# Reshaping a minibinder for an Aneurinibacillus DUF4399 protein

The target is a DUF4399 domain-containing protein from Aneurinibacillus.

Target sequence: MNKTIMCGLMIALAFMFAGCQGQMPKALPEQPEESREVLAQSPSLAVSHSIEGNTVYLTFLTRNFMYVPEGATELRYGEGHVHVRVDGKLSRVYANNFKVGNLTPGAHTFEVELVRNNGNPYPNTKITFTITIKQSQTS

Starting binder: MDKYVFIILENGKEVYARLSEDNILYIPNLEDGELKEYPIDLDKIDLTFIDADGEKIYKAEVEDKEGNIITIYIKLVEEQ

This is the structural model for those sequences.
């Protein structure tokens, strides 16, 4: 009984693997999840900020994304740059940070999005937020 | 439809993140800064306080795919 349990464990693993007949994973070691995850992961974005007077410093935190130099035209998935709109004014940013100076006091609308080299957006990467610039009167 | 959240992390870092229609937040890992996916249940977040501008601040516990739980403070932003 006890010796059979040890053999049963190894056999159970083999049966579980052999029981998956939906596809034909016949190759030697199969690595479907590792390969597919690397190839299929889409870019994502979060934006960190700091405010100094009338200036906003943005940092773009990304996953599955690589910056390419300005002027690059090849369309490789996961490569591109950042579009930043401040009150509707577009800036193209090819780095993980951006400085927005000379903002008037009050609320300013920021829109940040990852884009391909041709400017087409990566889906589900757009973030819109408002930053309020204070008068530097009391500190 | 697009919703955005302002998040205060445990280290005090402030982050704007997209809240997808599937209610997933992308929040940086405090160790390496890599974004991780945190599904969030908006029915289970707790109103913690209202700031001086009248904005509601919620406390949420969110769990990644590996079962790690973090506590965040978020402000829901409905508009562009």
């Amino acid at each position: 009984m006890n010796k059979t349990i040890m053999c049963g464990l190894m056999i159970a693993l083999a049966f579980m693997f052999a029981g998956c007949q939906g596809q034909m994973p016949k190759a030697l070691p199969e690595q479907p999840e590792e390969s597919r995850e690397v190839l299929a992961q889409s870019p994502s974005l979060a934006v960190s900020h700091s405010i100094e007077g009338n200036t906003v410093y943005l940092t773009f935190l990304t996953r599955n994304f690589m910056y390419v130099p300005e002027g690059a035209t090849e369309l490789r998935y996961g490569e591109g740059h950042v579009h930043v709109r401040v009150d509707g004014k577009l800036s193209r940013v090819y780095a993980n940070n951006f400085k927005v100076g000379n903002l008037t006091p009050g609320a300013h609308t920021f829109e940040v999005e990852l884009v391909r080299n041709n400017g087409n957006p990566y889906p589900n990467t757009k973030i819109t937020f408002t930053i309020t610039i204070k008068q530097s009167q009391t500190s | 439809m697009d919703k955005y959240v302002f998040i205060i992390l445990e280290n005090g870092k402030e982050v704007y993140a997209r809240l997808s229609e599937d209610n997933i937040l992308y929040i940086p890992n405090l160790e390496d800064g890599e974004l991780k996916e945190y599904p969030i249940d908006l029915d289970k977040i707790d109103l913690t306080f209202i700031d001086a501008d009248g904005e509601k601040i919620y406390k949420a516990e969110v769990e990644d795919k590996e079962g790690n739980i973090i506590t965040i403070y978020i402000k829901l932003v409905e508009e562009q």

Every structure and outcome here comes from prediction rather than measurement.

## Round 1

Problem: What does E14Y/A17V do in the binder's second strand?

Solution: Predicted binding is weaker. Binder Glu14 originally grazes target Val47, Ser48 and His49, and binder Ala17 grazes target Ile127. Both replacements are bulkier, but the variant cannot be placed reliably, so the cause stays open.

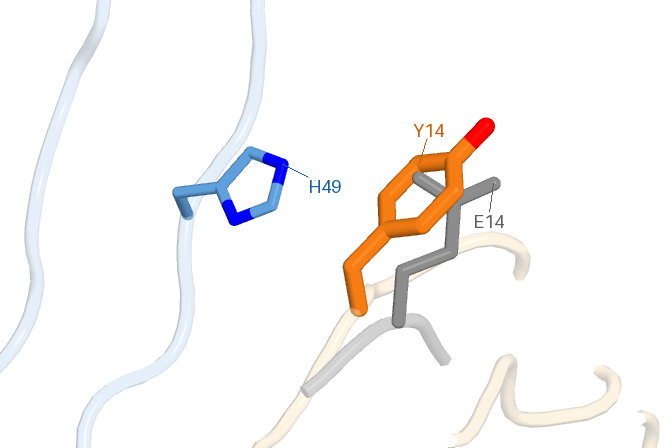
E14Y near target His49, with the old side chain gray, the new one orange and the target blue. Each close-up shows one of several predicted models, with close polar atoms joined by dashes; some don't hold up in repeat predictions, and the text doesn't count them.

## Round 2

Problem: How does V5L/F6D fare in the first strand?

Solution: It is disfavored by the calculation. Binder Val5 has no lasting target contact, while Phe6 brushes target His49. The variant's binding mode is uncertain. Aspartate forms strands poorly and may unsettle the fold, though its effect is not isolated.

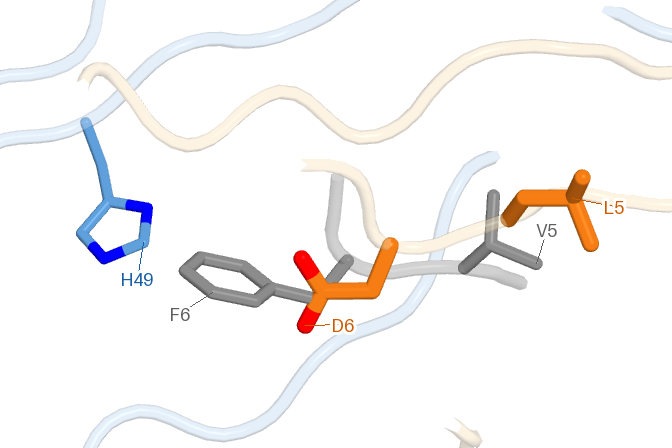
V5L/F6D with target His49.

## Round 3

Problem: What follows from A17S/R18Y in the second strand?

Solution: The pair underperforms in silico. Binder Arg18 lies against target Asn124 and Ile127 and hydrogen-bonds to the backbone of target Lys126. A rigid ring may suit that loop poorly, but no dependable complex emerges to confirm it.

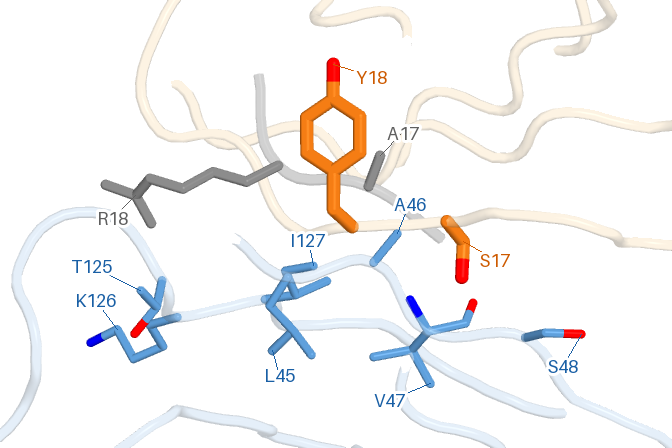
A17S/R18Y laid onto the earlier pose, near target Ala46, Lys126 and Ile127.

## Round 4

Problem: Does L47N/A52E, in the binder's loops, make a difference?

Solution: Predicted binding is far stronger, and this becomes the best design so far. Neither position holds a target contact before or after, so contacts do not explain the gain. Polar side chains may suit these loop positions better than hydrophobic ones.

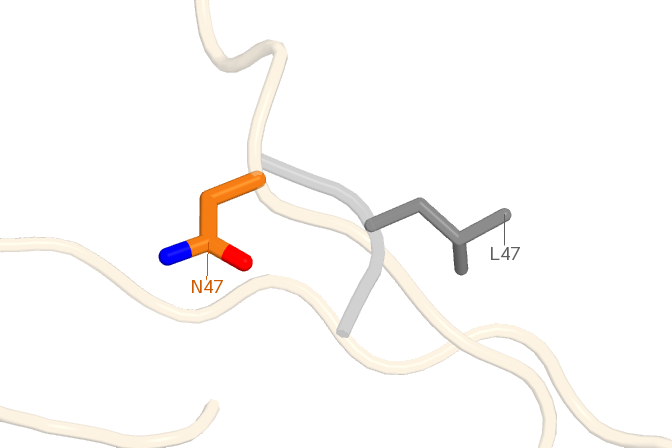
L47N with the old binder laid onto the new pose and no target residue close enough to draw.

## Round 5

Problem: What happens on adding V15Y/D46E/A60V?

Solution: The modelled interface deteriorates sharply. In the second strand, binder Val15 rests on target Ala46, whereas the longer tyrosine reaches target Ser48 and Leu61. Binder positions 46, in a loop, and 60, in the sixth strand, stay off the interface. No single substitution can be blamed.

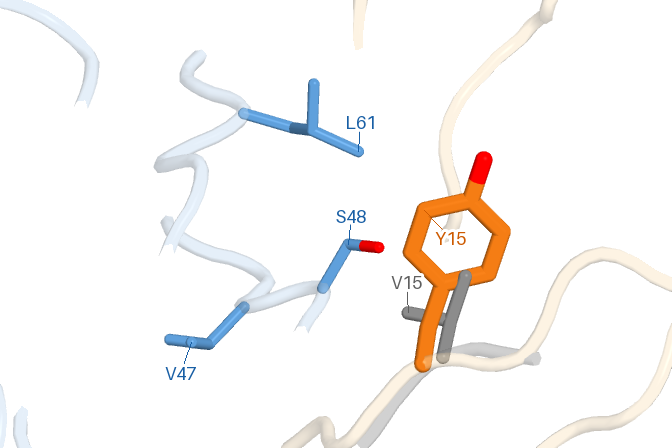
V15Y near target Val47, Ser48 and Leu61, with the old binder laid onto the new pose.

## Round 6

Problem: How does Y4S/V15Y/V77M, spanning three strands, compare?

Solution: Predicted binding is about the same, and nothing is kept. Binder Ser4 trades tyrosine's packing against target Ile127 and Thr128 for a hydrogen bond to the Thr128 backbone. Binder Tyr15 meets target Ser48 and Leu61, and binder Met77 meets target Phe129. However, binder Leu35 loses its backbone hydrogen bond to target Arg63, so gains and losses may cancel.

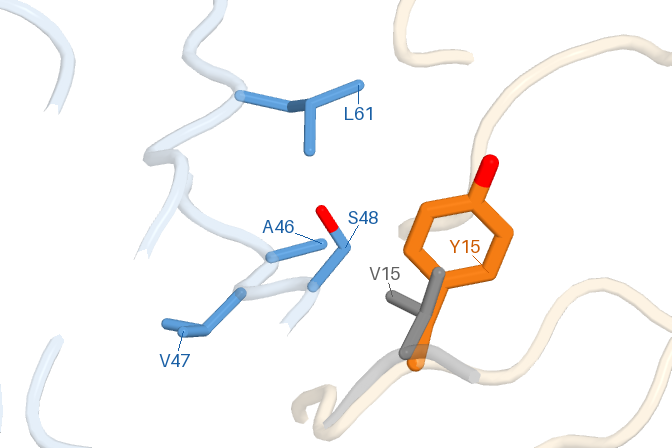
V15Y beside target Ala46, Val47, Ser48 and Leu61.

## Round 7

Problem: What about A17V/V77M, in the second and seventh strands?

Solution: It is predicted to diminish binding. Binder Val17 settles against target Ala46, and binder Tyr16 adds contacts with target Val47 and His49, but binder Met77 only skims target Phe129 and Thr130. Meanwhile, binder Arg18 loses contacts with target Asn124, Thr125 and Ile127, which may outweigh the gains.

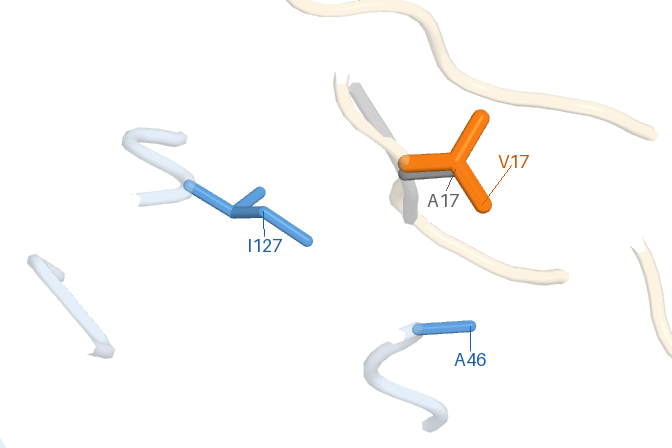
A17V near target Ala46 and Ile127, with the old binder laid onto the new pose.

## Round 8

Problem: What does R18N/K36I do in the second and fourth strands?

Solution: It outperforms the best design so far in silico and is kept. Binder Asn18 preserves the hydrogen bond to the target Lys126 backbone while shedding arginine's other contacts, suggesting a compact amide suffices. Binder Ile36 drops lysine's faint contact with target Arg63, possibly easing charge repulsion. Binder Val15 and Val77 also gain packing against target Val47 and Phe129, respectively.

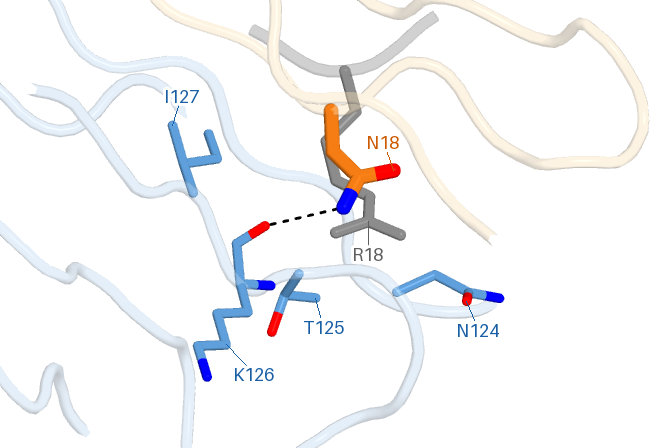
R18N beside target Asn124, Thr125, Lys126 and Ile127.

## Round 9

Problem: How does the second strand respond to V15Y/A17V?

Solution: Predicted binding is much weaker. Binder position 15 shifts from target Val47 and Ser48 to Ser48 and Leu61. Binder Val17 and Pro28 both reach target Ala46, and binder Glu37 gains a salt bridge with target Arg63. These apparently useful contacts leave the loss unexplained.

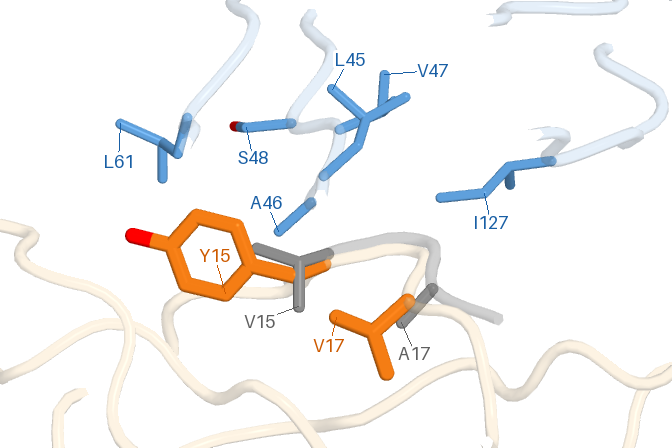
V15Y/A17V with target Ala46, Ser48, Leu61 and Ile127.

## Round 10

Problem: What comes of K13I/P28H, in the second and third strands?

Solution: It is strongly disfavored by the calculation, and the binder docks differently. Binder Pro28 originally sits against target Leu61, which binder Lys13 grazes. Binder Ile13 has no steady partner, while His28 pairs backbones with target Val47 and contacts target His49 and Phe129. That is binder Tyr16's usual role, suggesting a better arrangement has been displaced.

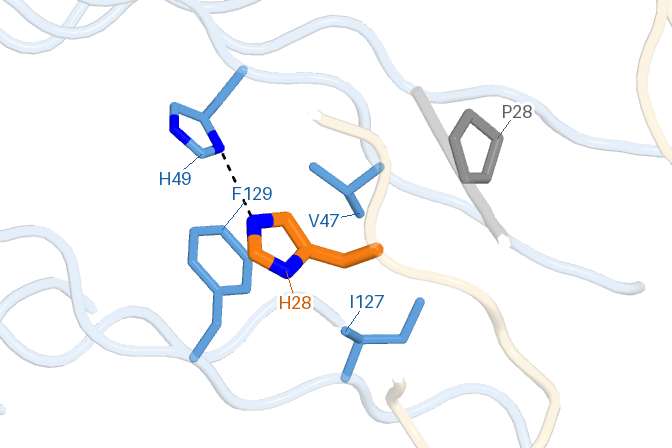
P28H near target Val47, His49, Ile127 and Phe129, with the old binder laid onto the new pose.

## Round 11

Problem: How does Y4S/A17V/S20T fare across the first two strands?

Solution: The modelled interface improves, and all three carry forward. Binder Ser4 gives up tyrosine's contact with target Lys126, stays against Ile127 and Thr128, and hydrogen-bonds to the Thr128 backbone. Binder Val17 meets target Ala46, while binder Thr20 and Asn18 gain contact with target Asn124. Small polar groups plausibly suit this loop and strand, though the credit cannot be divided.

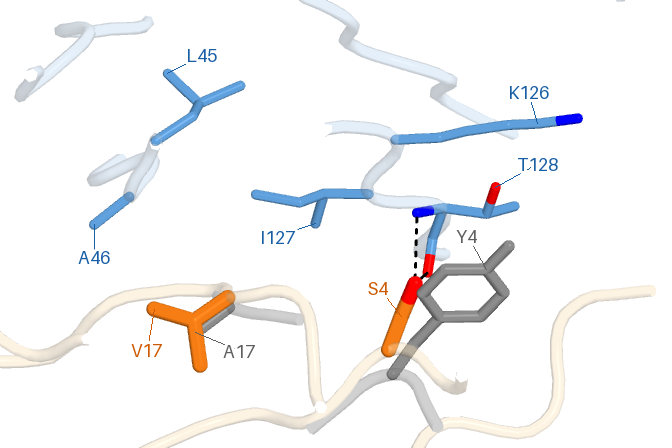
Y4S/A17V with target Ala46, Lys126, Ile127 and Thr128.

## Round 12

Problem: What is the effect of I24L/G33L/I45L?

Solution: The variant underperforms by a wide margin in silico and has no reliable docking. These binder positions, in the third strand, fourth strand and a loop, had no persistent target contacts. The cost may lie in the fold, for example in replacing a flexible glycine.

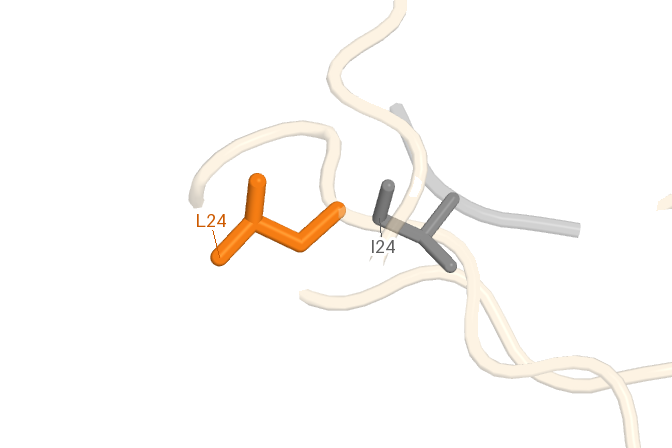
I24L, with no target residue near enough to show.

## Round 13

Problem: Does V5I/K13E, in the first two strands, shift the prediction?

Solution: It is predicted to diminish binding greatly. Neither position steadily engages the target in either design. Yet binder Val15 loses target Ala46 and Val47, and binder Asn18 loses target Asn124, suggesting an indirect effect of the added bulk or reversed charge.

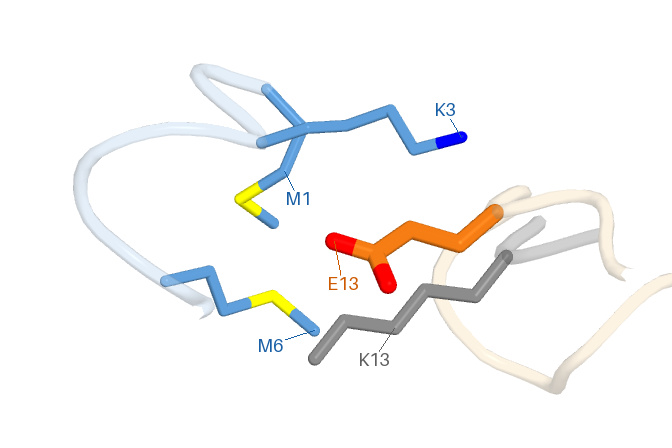
K13E with target Met1, Lys3 and Met6.

## Round 14

Problem: What does I7V/V15Y do in those same strands?

Solution: It is favored by the calculation and becomes the best design so far. Where binder Val15 touched target Ala46 and Val47, Tyr15 spans target Ala46, Ser48 and Leu61. Unlike in earlier rounds, the ring covers Ala46, which may matter. Binder Val7 stays off the interface, but it or previously kept substitutions could help accommodate the tyrosine.

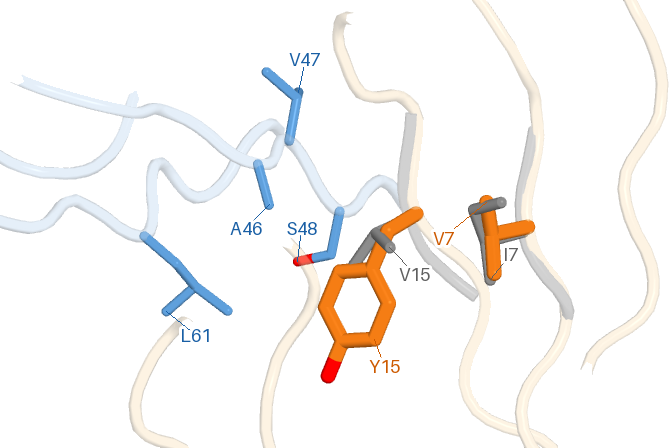
I7V/V15Y with target Ala46, Val47, Ser48 and Leu61.

## Round 15

Problem: How does F6A/Y15E/E78K, across three strands, compare?

Solution: The modelled interface deteriorates severely. Binder Glu15 hydrogen-bonds to target Ser48 but abandons the nonpolar Ala46 and Leu61. Binder Lys78 loses glutamate's contact with target Thr128, and binder Ser4 slips off target Ile127. Lost packing is a plausible cause, though removing binder Phe6, which has no steady target contact, could also weaken the fold.

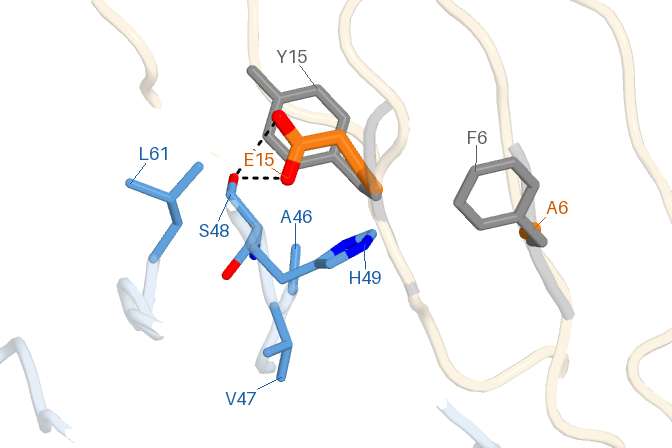
F6A/Y15E with target Ala46, Ser48, His49 and Leu61.

## Round 16

Problem: What results from S4T/V17L/L30E, in two strands and a loop?

Solution: Predicted binding is essentially unchanged, so the set is not kept. Binder Thr4 retains the hydrogen bond to target Thr128 but loses Ile127. Binder Leu17 still touches target Ala46, though binder Tyr15 no longer does, and binder Glu30 stays off the interface. Similar chemistry seems tolerated at positions 4 and 17.

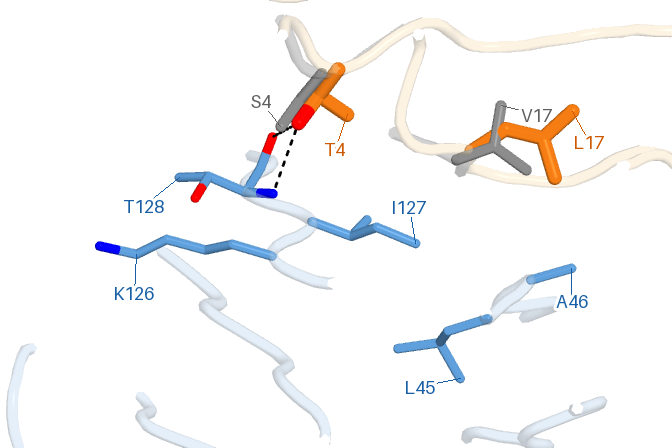
S4T/V17L with target Ala46, Ile127 and Thr128.

## Round 17

Problem: What about V17A/I45D, in the second strand and a loop?

Solution: It roughly ties in silico and is not adopted. Binder Ala17 leaves target Ala46 and merely brushes Ile127, while binder Asp45 has no lasting partner. Binder Tyr15 and Pro28 lose target Ala46 and Leu61, respectively, but a new salt bridge between binder Glu37 and target Arg63 may compensate.

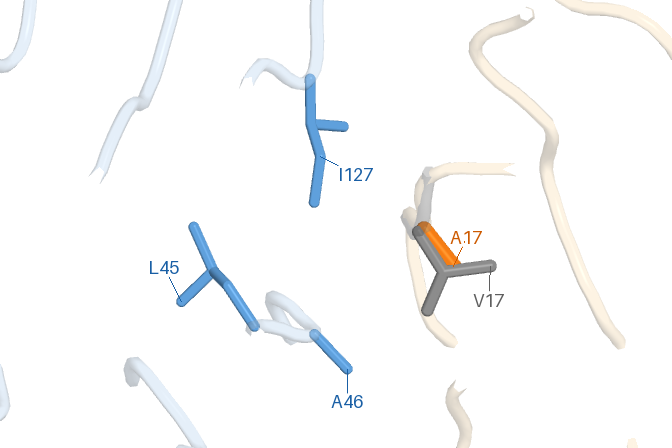
V17A with target Leu45, Ala46 and Ile127.

## What this target wants

The overall best design comes from round 14. It carries Y4S/I7V/V15Y/A17V/R18N/S20T/K36I/L47N/A52E, has a confidently modelled interface and far outperforms the start in silico.

Final binder: MDKSVFVILENGKEYYVNLTEDNILYIPNLEDGELIEYPIDLDKIDNTFIDEDGEKIYKAEVEDKEGNIITIYIKLVEEQ

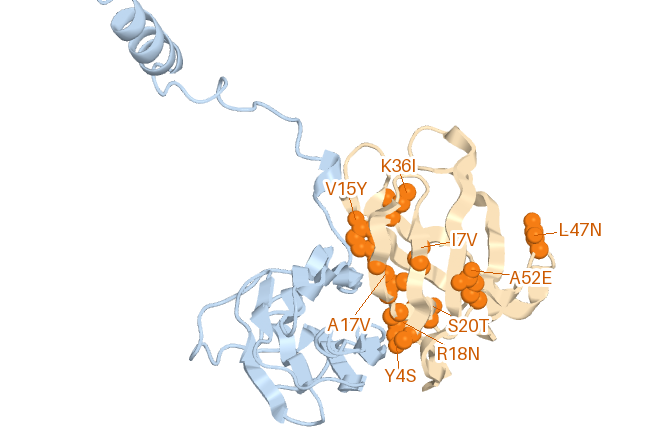
The final complex, with the target pale blue, the binder pale orange and side chains that differ from the start as orange spheres.

The predictions favor an interface built on the binder's second strand. Binder Tyr16 pairs backbones with target Val47 and lies against target His49 and Phe129. Binder Tyr15 covers target Ala46, Ser48 and Leu61, although tyrosine there is favored in only one of the combinations tried. Binder Val17 meets target Ala46, with alanine and leucine apparently tolerated. Binder Tyr26, Pro28 and Leu35 extend the packing around target Ser44 and Leu61.

Along target Asn124 to Thr128, the predictions favor small polar side chains at binder positions 4, 18 and 20, the first two hydrogen-bonding to the target backbone. Binder Val77 and Glu78 rest against target Phe129 and Thr128, respectively. Away from the interface, polar residues at binder positions 47 and 52 are favored as a pair.

The calculations disfavor combinations that put an acid at binder position 6, 13 or 15, tyrosine at 14 or 18, histidine at 28 or leucine at 33. Each came with other substitutions, so these are cautions rather than rules about single residues.